The target was an aspartyl protease from Bacilli: MKIQMINHLPIVTVGIKYNEKTKTFHNVLIDTGCSSTILDTDLSEEIGLFLDIENAITRQMYGIGGTEICIEQKVKNICFGKHQLKNFTMQLGDVRDAHGFDGIIGSDFLISNKLMIDFDHMVIRNR

The starting design was an 83-residue minibinder: MRPRKKKLSEKEITENWQKLFKELREKAKKKFEEGGVDEVIEMFERMDLDELVLAVVGSDENFDQYKKILKRGQKEIIHLLEQ

Backbone model:
Amino acid sequence: MKIQMINHLPIVTVGIKYNEKTKTFHNVLIDTGCSSTILDTDLSEEIGLFLDIENAITRQMYGIGGTEICIEQKVKNICFGKHQLKNFTMQLGDVRDAHGFDGIIGSDFLISNKLMIDFDHMVIRNR
Amino acid sequence: MRPRKKKLSEKEITENWQKLFKELREKAKKKFEEGGVDEVIEMFERMDLDELVLAVVGSDENFDQYKKILKRGQKEIIHLLEQ
Repeated sequence: MKIQMINHLPIVTVGIKYNEKTKTFHNVLIDTGCSSTILDTDLSEEIGLFLDIENAITRQMYGIGGTEICIEQKVKNICFGKHQLKNFTMQLGDVRDAHGFDGIIGSDFLISNKLMIDFDHMVIRNR
Repeated sequence: MRPRKKKLSEKEITENWQKLFKELREKAKKKFEEGGVDEVIEMFERMDLDELVLAVVGSDENFDQYKKILKRGQKEIIHLLEQ
């Protein structure tokens, strides 16, 4: 994944695939200070990823600008670019309305996929 | 004299939330069987969402965000019934 520094923040553009639907998420923040990966709720609905309402876990996410309420759920199959994740616990939240991001890739995703942030070459890559 | 209000924990809110939506889905299924999706929509439109959010959360904290999530949950129930 190629990094673009936008307003001094590491932003990636990533294709996200769920149930045979793919959508490009253009403003995805890379945030090692976030333990959980979050996708915008409205954008996720466009690829059929809805809240798992009966099993949903509400999370209070604390960050710049206050508290965000996100919904944590297990997603059986999802792809972020080339990275396929099975039974991935992630969050849905209104991050576009709150912060202007289409999503936030946290340390959970980076660790699970053994990824490195290479600020010299401006890429997220495997070792 | 009002009793001392305790802020509900994240776990307590989750438990209340899951219980609420299990009950809503059961009621919606019965209404759907009685008169289709229009009966479910009418049932949801008559609900006091503010009262339900307060019951789940126990405070005004993040009220608008929780209310938005409640509305999304109603939409998801309707979506599931129509499949």

The site had three parts. Target strands carrying I57 to Q60 and T67 to I71 offered backbone hydrogen bonds and nonpolar side chains. A loop presented hydrophobic F50, L51 and I53 beside E54, while D42, E45, D94 and D97 formed an acidic patch. The binder's first helix lay against the loop and the I57 strand, and its fourth helix reached all three parts.

All structures and outcomes here were computed by a model that judged the predicted interface, and none was measured experimentally. Each mutant was made from the best design so far and compared with it.

The first mutant, with binder changes K68→E and R72→V, was predicted to bind worse. K68 had formed salt bridges with target D94 and D97, and R72 with target D42, E45 and D94. E68 made no lasting contact, while V72 kept only the packing against target T41 and L51. Losing positive charge opposite the acidic patch was the likely cause, though the two changes could not be separated.

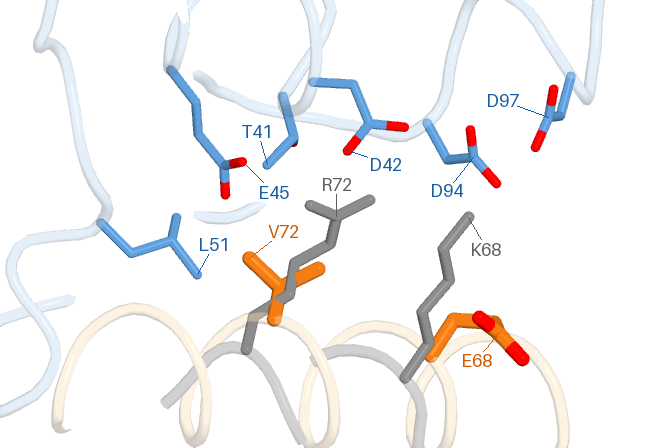
K68→E and R72→V near target D42, E45, D94 and D97, with old side chains gray, new ones orange and target residues blue. Throughout, dashed lines are the polar contacts of just the one model drawn; some don't hold up in repeat predictions, and the text doesn't count them.

With R25→E and Q65→H, the modelled interface deteriorated sharply. R25 had paired with target E54, and Q65 had hydrogen-bonded to the backbone of target T67 and I69. The mutant could not be placed reliably on the target, so its contacts were unknown. Repulsion from E54 and disrupted backbone bonds were both plausible explanations.

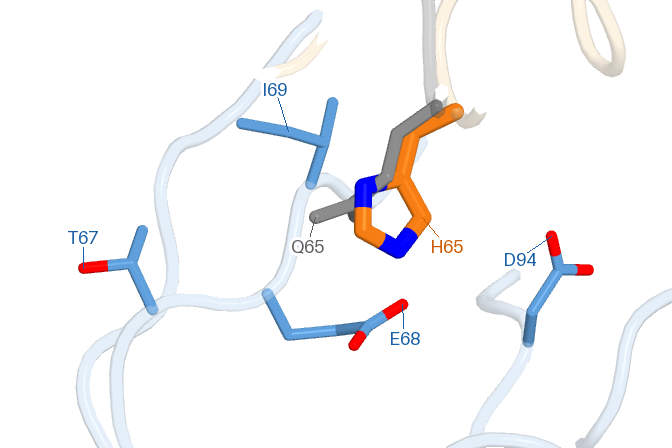
Q65→H beside target T67, E68, I69 and D94.

H79→R was expected to enhance affinity, and it was carried forward. Arginine lay against target F50, as histidine had. Nearby, target I53 exchanged binder partners, leaving W17 and F21 for E76 and L80, and binder R25 stopped packing against target E54. The longer side chain may have let the fourth helix settle more favorably against the loop.

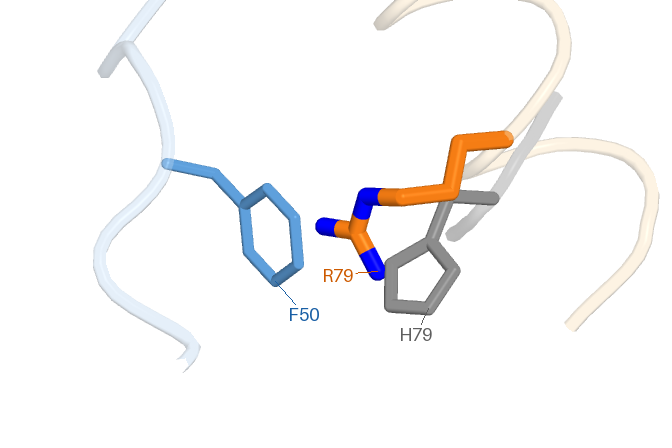
H79→R next to target F50.

Next came W17→M and A55→D, and the modelled interface improved. M17 rested on target T58 just as tryptophan had, while binder position 55, in the third helix, had no persistent target contact before or after. Binder F21 regained target I53, and R72 picked up a salt bridge to target E45 that was also seen at the start. A small adjustment in fit may have helped, but neither change was tested alone. Both were kept.

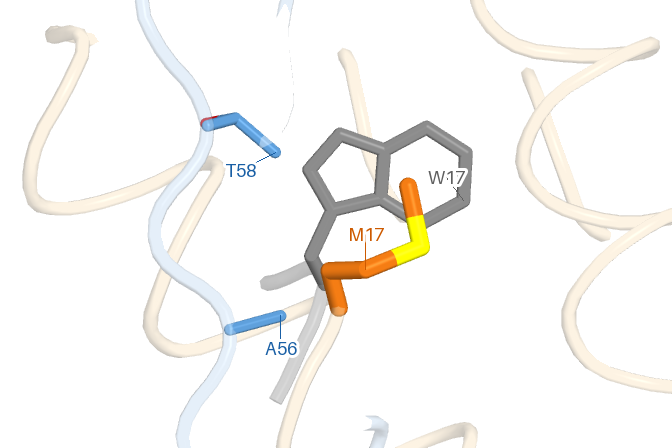
W17→M beside target A56 and T58.

Y66→E with E76→P was predicted to weaken binding greatly. The Y66 ring had covered target T58 and I69, which glutamate only grazed. P76 kept target F50 but lost I53, and the bridge from binder K68 to target D97 disappeared. A charge probably made a poor substitute for an aromatic ring on this surface, and proline, which lacks a backbone NH, may have disturbed the fourth helix.

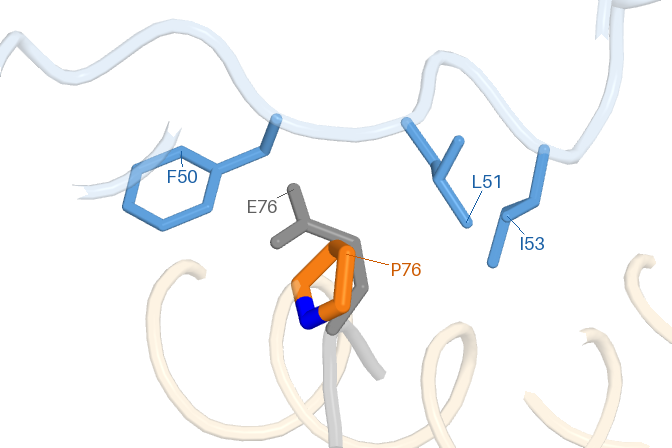
E76→P near target F50, L51 and I53.

The mutant carrying I13→F and R72→M was predicted to bind far worse. Binder position 13 remained at the fringe of target T58 and Q60. M72 packed against target T41 and L51 but could not replace arginine's salt bridges, and binder Q65 lost its bond to the backbone of target T67. The contacts pointed toward the missing charge, although a cost from the bulkier F13 could not be excluded.

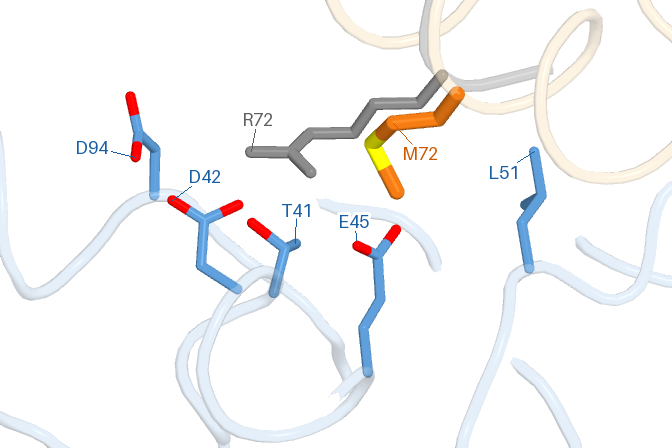
R72→M among target T41, D42, E45, L51 and D94.

Together, K68→Y and R79→K were expected to reduce affinity. Tyrosine gave up the bridges to target D94 and D97 and only skimmed the acidic patch. K79 left target F50 to pair with E45, while binder R72 lost its bridge to target D94. The new charge pair apparently did not make up for what was lost.

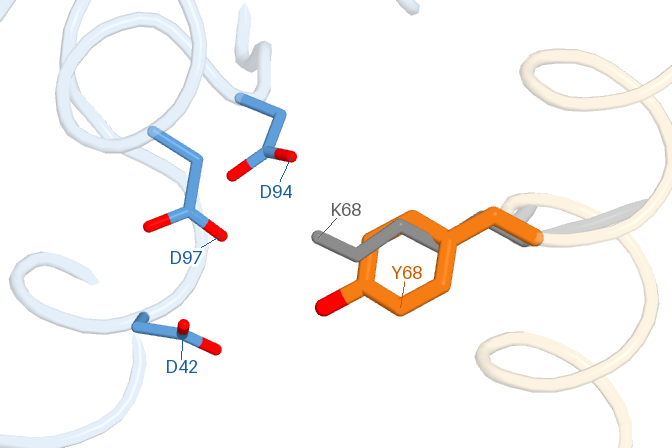
K68→Y facing target D42, D94 and D97.

F21→L and N62→F were predicted to strengthen binding, and both entered the best design so far. N62, in a binder loop, had packed only against target I69, whereas phenylalanine spread across target Q60, T67 and I69. Binder Y66 gained a hydrogen bond to target Q60, and binder I69 reached target T58. Since L21 largely withdrew from target I53, better coverage of the strands seemed the likelier source of the gain, though no mutant isolated it.

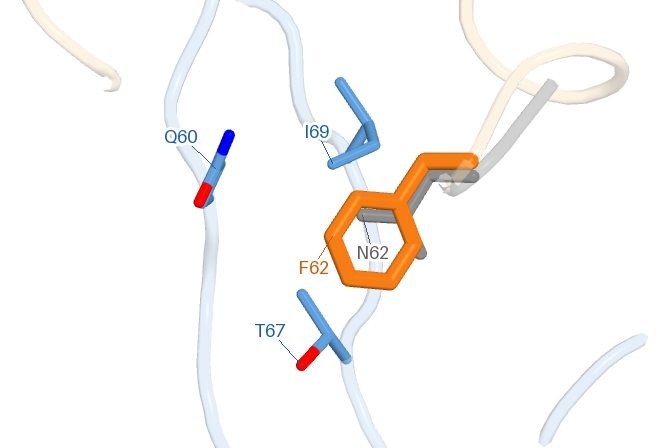
N62→F against target Q60, T67 and I69.

K22→R left predicted binding essentially unchanged and was not kept. Lysine had merely brushed target I53 and E54, and arginine brushed only E54. Exchanging one positive side chain for another at the rim of the interface seemed to matter little.

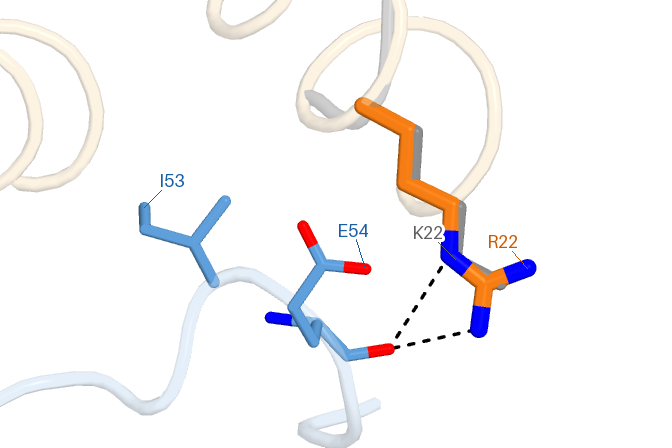
K22→R near target I53 and E54.

With R72→A, the modelled interface deteriorated. Alanine lost both the packing against target T41 and the salt bridges to target D42, E45 and D94, with no contact changes elsewhere. This mutant isolated the contribution of R72, which probably came from a long side chain delivering its charge among several carboxylates.

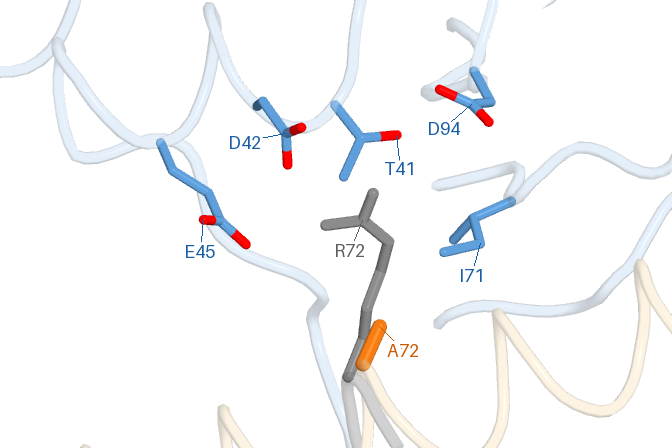
R72→A amid target T41, D42, E45 and D94.

Combining Q65→S with E76→M gave a mutant predicted to bind worse. Serine still touched target I69 but was apparently too short for glutamine's hydrogen bonds to the strand backbone. M76 retained target F50 and I53, while binder I69 lost its packing against target T58 and I69. A looser hold on the strands was a reasonable explanation, without ruling out a cost from methionine.

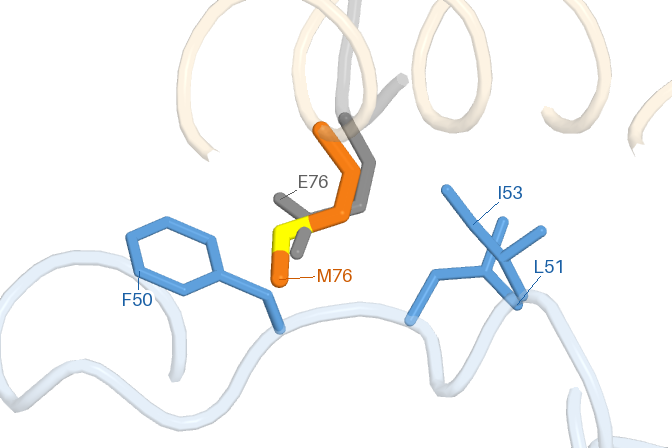
E76→M beside target F50, L51 and I53.

E10→V and I69→L in the binder were expected to reduce affinity substantially. Valine stayed against target Q60 but lost the hydrogen bond to its backbone and the salt bridge to target R59. L69 kept target T58 and I71 but no longer met target I69. Either the missing polar anchor or leucine's different branching could have contributed.

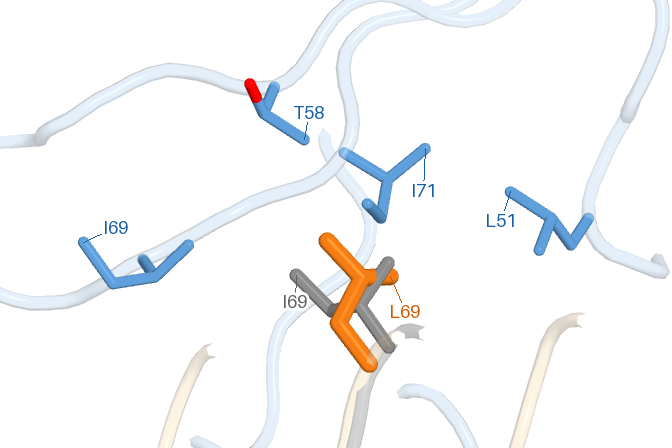
Binder I69→L among target L51, T58, I69 and I71.

The modelled interface deteriorated markedly with R72→K and E76→Y. Lysine preserved the charge yet bridged only to target D42, losing E45 and D94. Tyrosine held target F50 but not I53. Arginine's broad guanidinium group may have spanned the acidic patch in a way lysine could not, although the size of the loss belonged to the pair of changes.

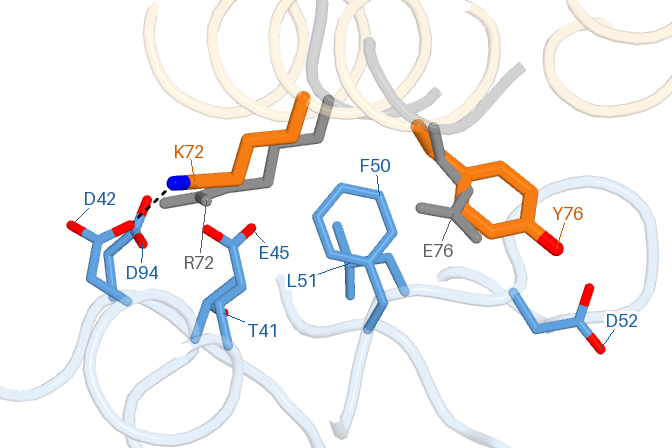
R72→K and E76→Y near target D42, E45, F50 and D94.

T14→K plus R79→E was predicted to weaken binding. K14 still lay against target I57 but lacked threonine's hydrogen bond to the backbone of target T58. E79 hardly reached target F50 and brought negative charge toward an already acidic site. Either change could have accounted for the result.

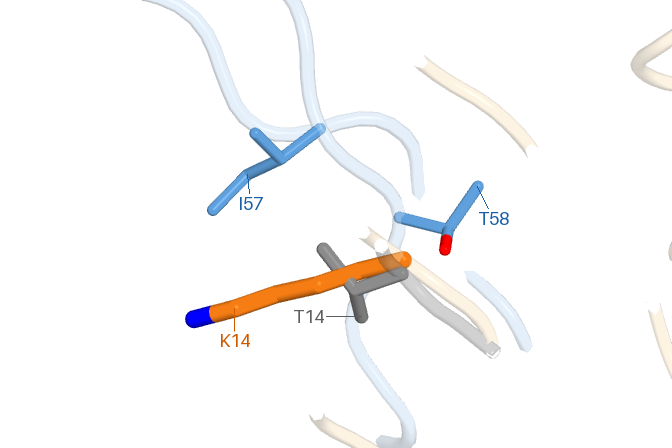
T14→K beside target I57 and T58.

After R25→K, expected affinity was about the same, and arginine stayed. Lysine reproduced both the packing against target I53 and the salt bridge to target E54. A long, positive side chain of either kind appeared sufficient here.

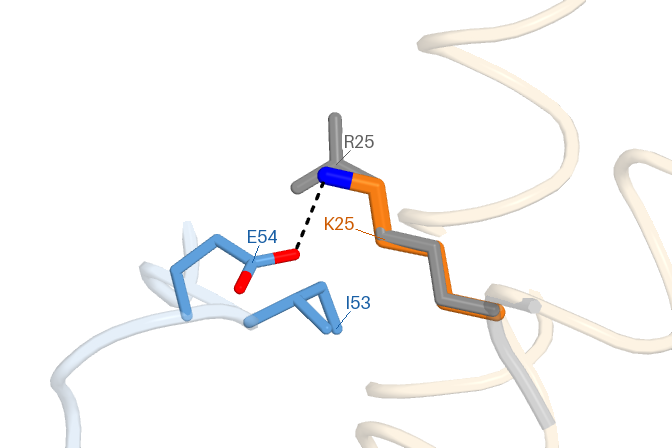
R25→K next to target I53 and E54.

The mutant with T14→M and E76→L was predicted to bind much worse. Methionine spread over target A56, I57 and T58 but lost the backbone hydrogen bond, while leucine kept target F50 and I53. Hydrogen bonds from binder Q65 to target T67 and from binder Y66 to target Q60 also vanished. Added nonpolar contact seemed a poor trade for these polar links.

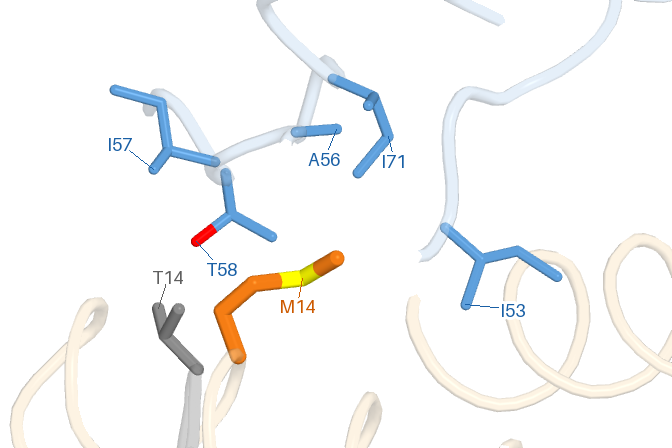
T14→M near target A56, I57 and T58, with the old binder laid onto the new pose.

The best design overall carried W17→M, F21→L, A55→D, N62→F and H79→R. Its interface was modelled with confidence, and it was predicted to bind far better than the start.

Its sequence was: MRPRKKKLSEKEITENMQKLLKELREKAKKKFEEGGVDEVIEMFERMDLDELVLDVVGSDEFFDQYKKILKRGQKEIIRLLEQ

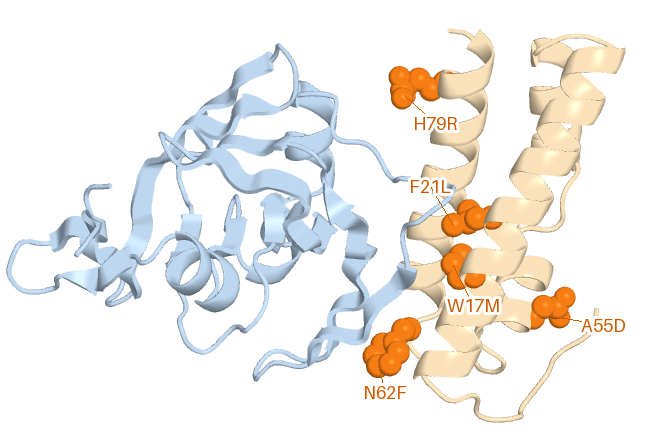
The final complex, with the target pale blue, the binder pale orange and side chains that differ from the start as orange spheres.

At the target's acidic patch, the predictions favored positive binder side chains, most clearly arginine at 72, accompanied by K68 and K75. Along the strands, they favored hydrogen bonds to the target backbone from binder E10, T14 and Q65, together with packing from aromatic F62 and Y66 and branched I69. At the loop, they favored arginine at binder position 79 against target F50, and accepted arginine or lysine at 25 opposite target E54.

The changes to avoid were those that removed positive charge from the acidic patch, stripped packing from the strands or gave up hydrogen bonds to their backbone. Every mutant replacing binder E76 was also predicted to bind worse, but each carried a second change, so that preference, like most drawn from paired changes, remained an inference.